Changing a minibinder against a DUF1292 protein

The surface that this binder covered was mostly beta sheet, rich in aromatic side chains, with a few glutamates and a neighboring loop. It belonged to our target, a DUF1292 domain-containing protein from Bacteroidia. Every structure and every effect on binding was computed, not measured.

The target sequence was: MEEHTDYKEFERPDGKMVRVVFELYRYEILFYYFEFKHDANSNWQSLSNKDDNGFFSYKVIDRHGNEKVESVLFPTNEELSEALEEINKRYNIISM

The 90-residue binder started as: MLDEKAIAEVEAMSDKEVEALVKEFDSSEPLSEEEKERRRDLLFAIVKRKAPKDAELKLNPGKNRASFKGPLEAKNIELMKVVQRVLRRL

Here is the predicted structure of the unmutated complex.
Amino acid sequence: MEEHTDYKEFERPDGKMVRVVFELYRYEILFYYFEFKHDANSNWQSLSNKDDNGFFSYKVIDRHGNEKVESVLFPTNEELSEALEEINKRYNIISM
Amino acid sequence: MLDEKAIAEVEAMSDKEVEALVKEFDSSEPLSEEEKERRRDLLFAIVKRKAPKDAELKLNPGKNRASFKGPLEAKNIELMKVVQRVLRRL
């Protein structure tokens, strides 16, 4: 029995990162979801509440200790397609 | 195949009732083959409810598998992990 989690990451020009996370079982993708990091030193967090422009808004503490609202773009269709293609190839999943 | 009765039962539940049902299935074993099939039908209906509305479902009752093509909303990730774990153990 082979259950595992894998992912494909994308770095954005501003240092934010997004990834597509795949939950796999016996060479099949069961479902997937999206995560992001504010920067390389941050933990991965779930992307939720997508706005009309495709962004997720979140709070960070700036260097002065004040709360700021930041946003990160959800994985684009191109990024998602690349992630799916790589995972399908990596696990020999037949894409129809 | 999705069971119409199971779909109706799950659609009538609140989100809290769905979570409680999945937790019960995760913490207990079915007592009969009939109960095993009922649990599978209900879990498939839960997968349908939580999948994106336009997602194509892929069901294999004989292997107790359900998957879908489409992103899962963040609020449902932990529940879906449990649903899939329970399905694997049926």

The binder met this surface with two strands, a loop and a helix. Each design was built on, and compared with, the best one so far, which we will call the reference. Changed residues always belonged to the binder, and the partners they touched to the target.

We begin with P71A and I77V. Pro71, in the binder's loop, rested against the target's Tyr32 and Phe34, while Ile77, in the helix, touched Tyr33. The design ranked better and became the reference. Both smaller side chains kept the same partners, so the contacts did not explain the gain, and neither change could be credited alone.

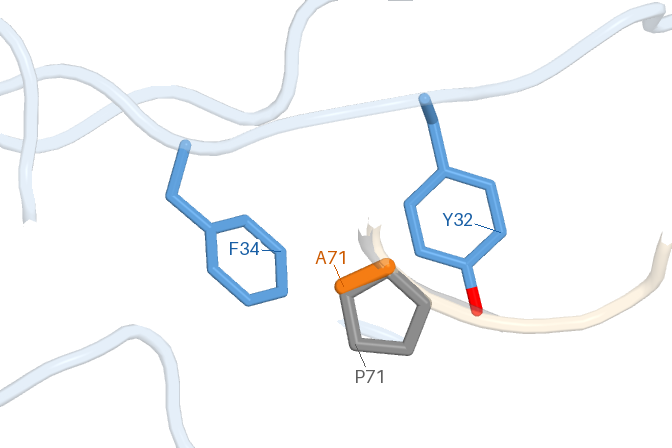
P71A beside Tyr32 and Phe34, with the old side chain gray, the new one orange and target residues blue. Each close-up shows one of several predicted models, with close polar atoms joined by dashes; the text counts only contacts that most of the models share.

Next came F68I, in the second strand. Phe68 shared a backbone hydrogen bond with the target's Leu30 and leaned on Phe31. Predicted affinity was far lower. The binder could not be placed reliably on the target, leaving no new contacts to interpret; perhaps this version of the interface depended on the ring's packing.

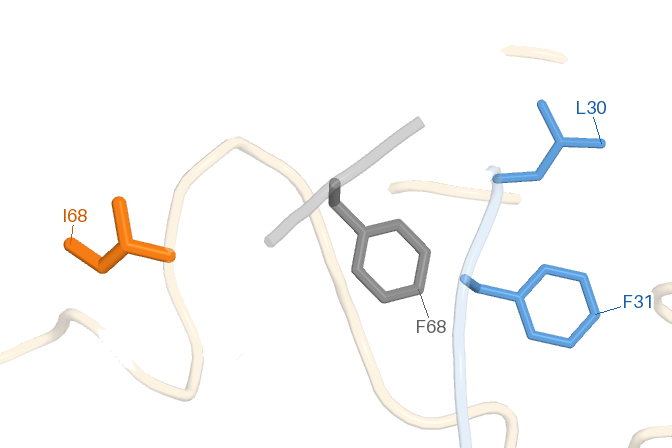
F68I laid onto the earlier pose, near target Leu30 and Phe31.

V77M and M80W altered the helix, where Val77 touched the target's Tyr33 and Met80 touched Phe31. Together they were predicted to be strongly deleterious. No dependable binding arrangement emerged. Both replacements were larger, so crowding against the aromatic surface was plausible, though either could have been responsible.

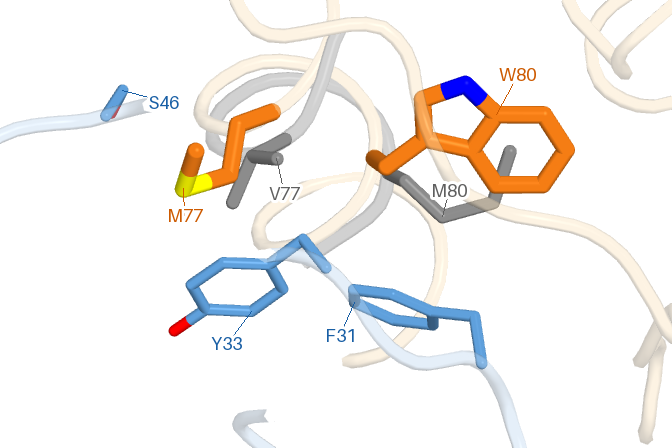
V77M and M80W with target Phe31, Tyr33 and Ser46.

F68W enlarged the strand residue that paired with Leu30 and lay against Phe31. This design ranked far worse. The binder adopted a different pose, with Trp68 against the target's Leu84, suggesting that the double ring did not fit where the two strands met.

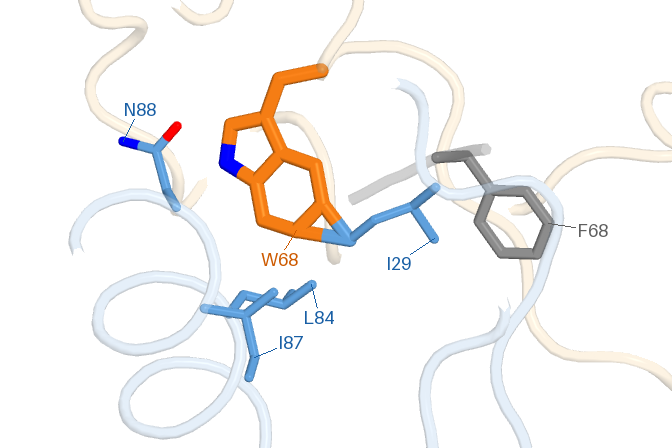
F68W with the old binder laid onto the new pose, near target Ile29, Leu84, Ile87 and Asn88.

R65K changed another residue in that strand. Arg65 touched Tyr25 and formed a salt bridge with Glu28, but also lay against the target's similarly charged Arg26. The change was predicted to be neutral and was not kept. Lys65 retained Tyr25 and the salt bridge while trading Arg26 for Leu30, and the binder's Lys81 gained a hydrogen bond to Tyr33. Either long, positive side chain seemed to serve.

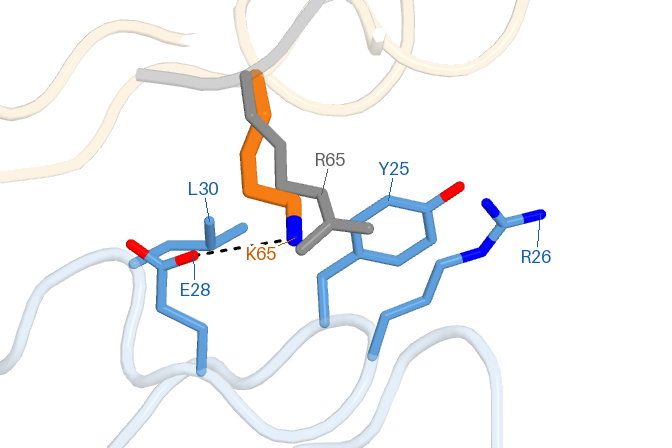
R65K among target Tyr25, Arg26, Glu28 and Leu30.

A71L came with R88T. Ala71 sat against Tyr32 and Phe34; Arg88, in the helix, touched Tyr25 and made a salt bridge with Glu3. The pair was computed to be highly unfavorable. Leu71 added a contact with Tyr33, as did the binder's Lys81, while Thr88 kept only Tyr25. Losing Glu3 or overfilling the space beside the loop may have outweighed the additions.

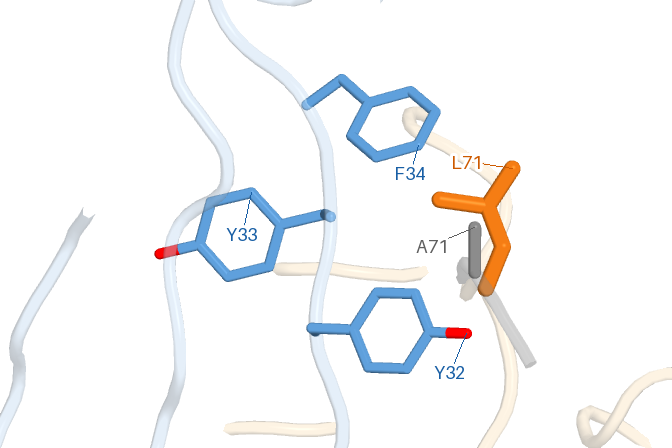
A71L against target Tyr32, Tyr33 and Phe34.

Another design combined R65Q, at the arginine paired with Glu28, and Q84S, at a helix glutamine lying across Leu30 and Phe31. Predicted affinity was lower. Gln65 touched Leu30 and offered Glu28 a hydrogen bond in place of the salt bridge, while Ser84 scarcely reached either hydrophobic partner. Lost charge attraction and lost packing were both reasonable explanations.

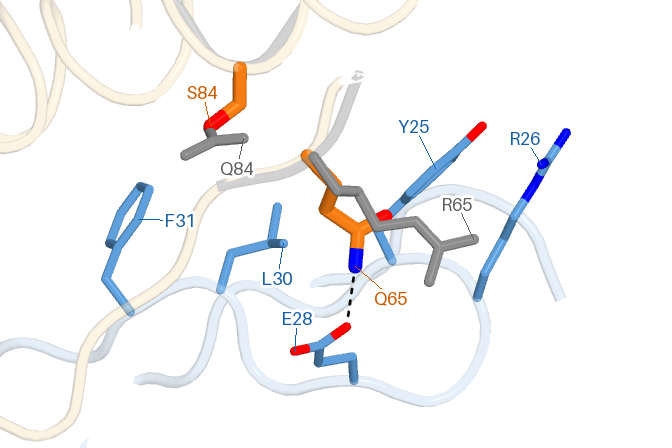
R65Q and Q84S with target Tyr25, Arg26, Glu28, Leu30 and Phe31.

R65Y and R88Y replaced the arginines that both touched Tyr25 and formed salt bridges with Glu28 and Glu3, respectively. The result ranked worse. Both tyrosines still met Tyr25; Tyr65 also touched Leu30 and hydrogen-bonded to Glu28, and Tyr88 rested on Glu3. The binder's Gln84, however, lost Phe31. Neutral rings probably could not make up for removing both charges from this acidic neighborhood.

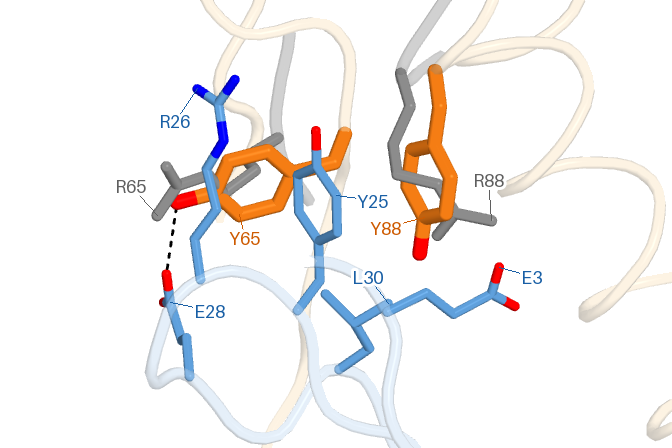
R65Y and R88Y near target Glu3, Tyr25, Arg26, Glu28 and Leu30.

K69D was then paired with M80W. Lys69, in the strand, only grazed the target's Ser95 and Met96, whereas Met80 lay on Phe31. These changes were expected to hurt badly. Asp69 hardly reached Tyr32, and although Trp80 still touched Phe31, the hydrogen bonds from binder Ser67 to Glu28 and binder Phe68 to Leu30 disappeared. Tryptophan may have wedged the strands apart, but aspartate, a poor strand former, could also have loosened them.

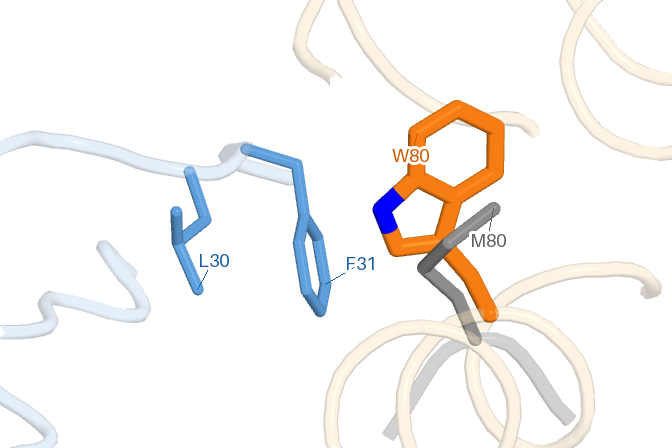
M80W beside target Leu30 and Phe31.

R65K returned alongside G70N. Arg65 had its salt bridge with Glu28, and Gly70, in the loop, lightly brushed Tyr32. Predicted affinity fell sharply. In a different pose, Asn70 lay against Tyr32 and Lys65 had no stable partner. Since R65K alone had been neutral, suspicion fell on G70N; the loop may have needed glycine's small size or backbone freedom.

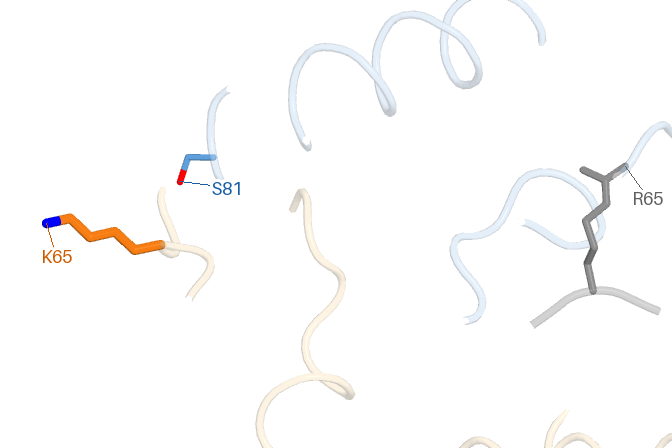
R65K with the old binder laid onto the new pose, near target Ser81.

K58R took us to the first strand, where Lys58 formed a salt bridge with Glu28. The design ranked about the same, and the reference stood. Arg58 touched the target's Met96 instead. That salt bridge seemed dispensable, perhaps because the binder's Arg65 already paired with Glu28.

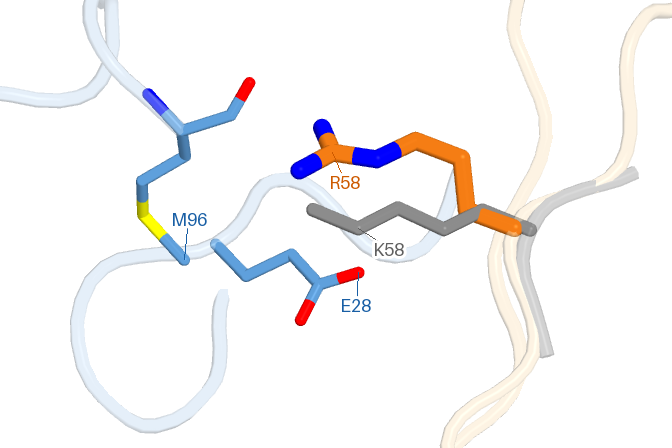
K58R with target Glu28 and Met96.

R88H replaced the helix arginine that reached Glu3 and Tyr25. Predicted affinity was essentially unchanged, so arginine stayed. His88 hydrogen-bonded to Glu3 and touched Tyr25 and Leu30, while the binder's Lys81 gained a hydrogen bond to Tyr33. These contacts may have offset the missing salt bridge.

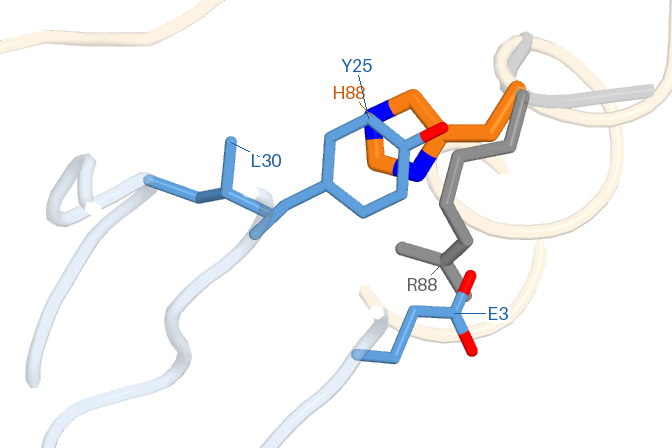
R88H among target Glu3, Tyr25 and Leu30.

A74G removed a methyl group early in the helix, where Ala74 made only faint contact with the target's loop at Ser46, Leu47 and Ser48. The change was predicted to be beneficial and entered the reference. The backbone of Gly74 formed hydrogen bonds with the Leu47 backbone and with Ser48. Its binder neighbors joined in, Glu73 bonding to the backbone of Asn49 and the Lys75 backbone to Ser48. Removing the methyl apparently let the chains approach closely enough for their polar groups to pair.

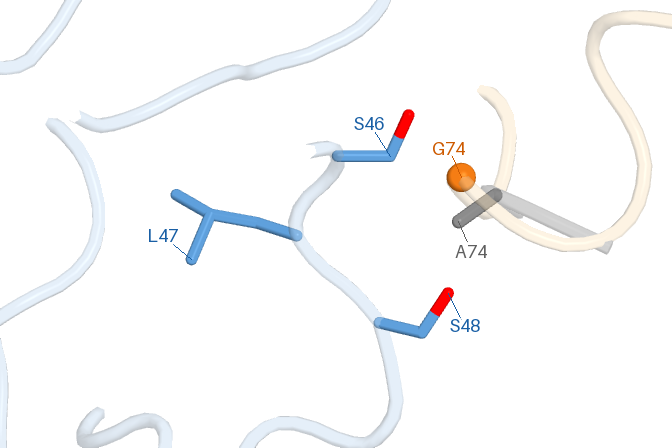
A74G beside target Ser46, Leu47 and Ser48.

Q84D put a shorter, acidic residue where Gln84 covered Leu30 and Phe31. It was computed to be very unfavorable. Asp84 kept only a slight touch on Leu30, and the binder's Gly70 lost a backbone hydrogen bond to Tyr32. Aspartate likely lacked the reach for this patch, and a charge is costly to bury beside hydrophobic groups.

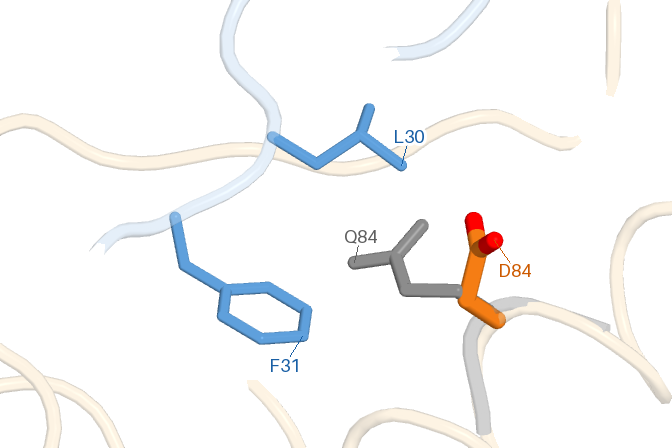
Q84D next to target Leu30 and Phe31.

A66E and F68W both lay in the second strand. Ala66 just skimmed Leu30, while Phe68 paired with its backbone and touched Phe31. The design ranked far worse. The binder shifted, bringing Trp68 against Phe34 and Lys50, with Glu66 marginally near Lys50. Binder Arg65 lost Tyr25 and Glu28, binder Phe44 moved onto Tyr25 and Leu30, and binder Arg40 approached the like charge of Arg26. As before, tryptophan seemed too bulky here, though glutamate may have contributed.

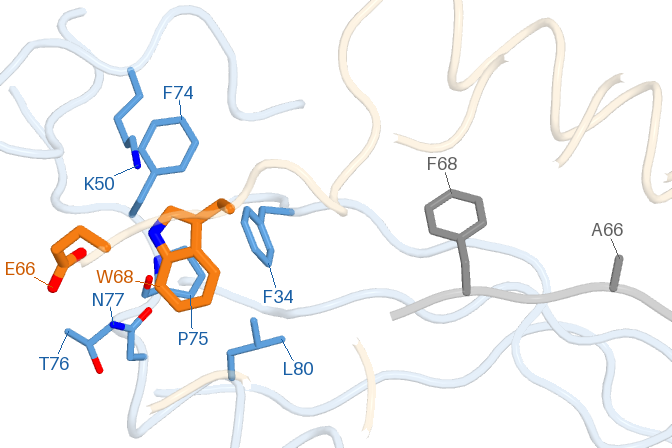
F68W and A66E with the old binder laid onto the new pose, near target residues including Phe34 and Lys50.

F68I and A71V introduced branched side chains where Phe68 met Leu30 and Phe31, and where Ala71 met Tyr32 and Phe34. Predicted affinity was higher, and this became the reference. Both residues kept those partners, while binder Glu73 lost its bond to Asn49 and binder Lys81 its salt bridge with Glu23, so the contacts offered no clear explanation. Recall that F68I alone had ranked far worse. Val71, the Gly74 acquired since, or both may have steadied the interface enough to accommodate isoleucine, which generally suits strands.

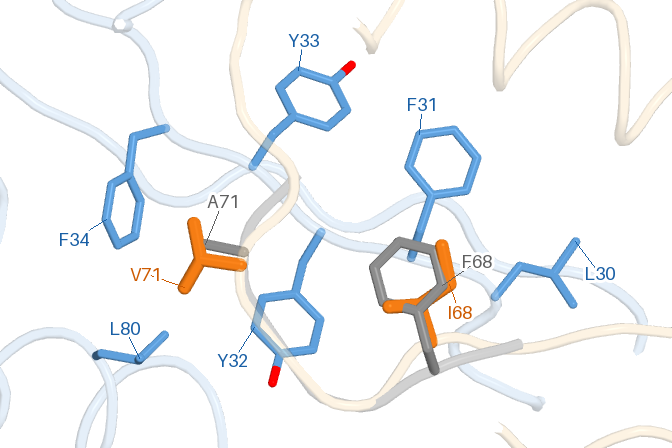
A71V and F68I with target Leu30 through Phe34 and Leu80.

S67M replaced a strand serine that hydrogen-bonded to Glu28 and touched Leu30. It was expected neither to help nor to hurt, and was left behind. Met67 lay against both partners, and the binder's Val71 gained contact with the target's Leu80. Added packing plausibly balanced the lost hydrogen bond.

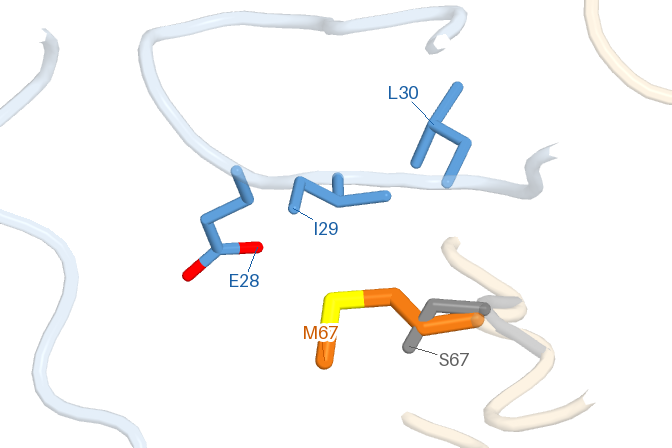
S67M alongside target Glu28, Ile29 and Leu30.

K58Q removed the charge from Lys58, which in this reference hardly reached Glu28. The change was computed to be neutral and was not retained. Gln58 merely brushed Met96, consistent with a peripheral position that contributed little.

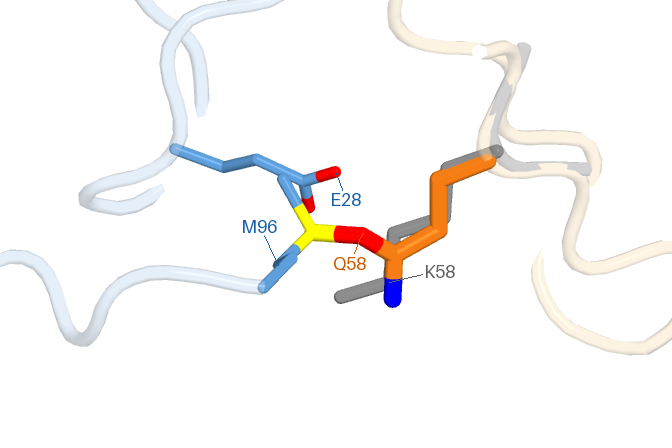
K58Q near target Glu28 and Met96.

V77Y placed an aromatic ring in the helix where Val77 touched Tyr33. The design ranked worse and was set aside. Tyr77 kept Tyr33 and also reached Ser46, so lost contacts did not explain the result. Its bulk may have hindered the helix's close approach to the target's loop.

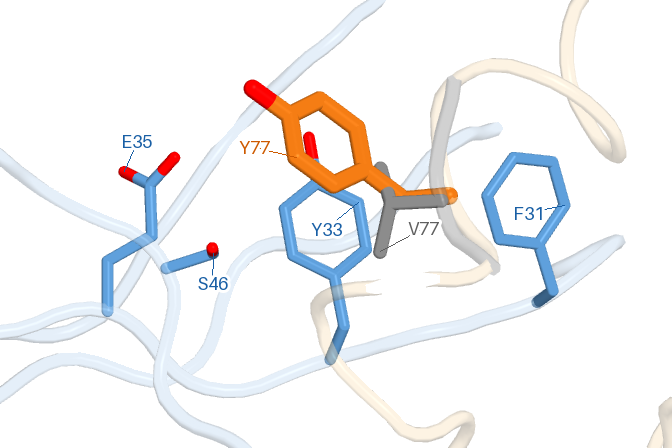
V77Y among target Phe31, Tyr33, Glu35 and Ser46.

The best design overall therefore carried F68I, P71V, A74G and I77V relative to the start. It ranked far better than the starting binder, and its interface was predicted with confidence.

Its sequence was: MLDEKAIAEVEAMSDKEVEALVKEFDSSEPLSEEEKERRRDLLFAIVKRKAPKDAELKLNPGKNRASIKGVLEGKNVELMKVVQRVLRRL

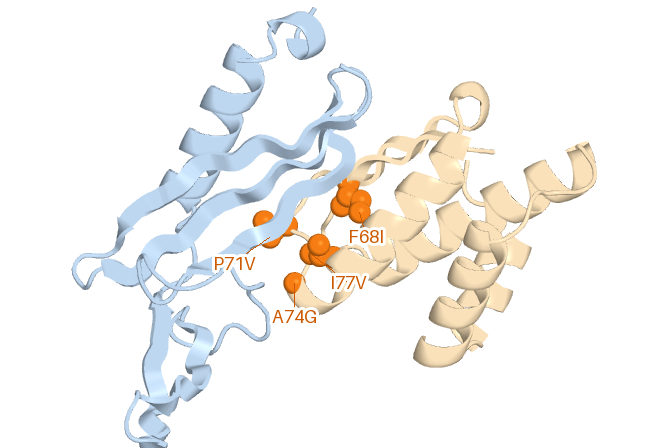
The final complex, with the target pale blue, the binder pale orange and side chains that differ from the start as orange spheres.

So what did this target want from a binder? The predictions favored close backbone pairing: binder positions 68, 70 and 72 with the target's Leu30 and Tyr32, and positions 74 and 75 with its loop at Leu47 and Ser48. Glycine was preferred at 74, and probably at 70. Over the target's aromatic patch, they favored moderately sized hydrophobic side chains: Ile68, Leu72 and Met80 on Phe31, Val71 on Tyr32 and Phe34, and Val77 on Tyr33. Isoleucine at 68 was favorable only in the company of Val71 and Gly74.

Around that core, the predictions favored a long, uncharged glutamine at binder position 84, a positive residue at 65 facing the target's Glu28, and arginine or histidine at 88 bonding to its Glu3. Binder positions 58 and 67 tolerated the alternatives tried. The things to avoid were tryptophan at 68, tyrosine at 77 and aspartate at 84, and, less certainly because they came with other changes, tryptophan at 80 and asparagine at 70.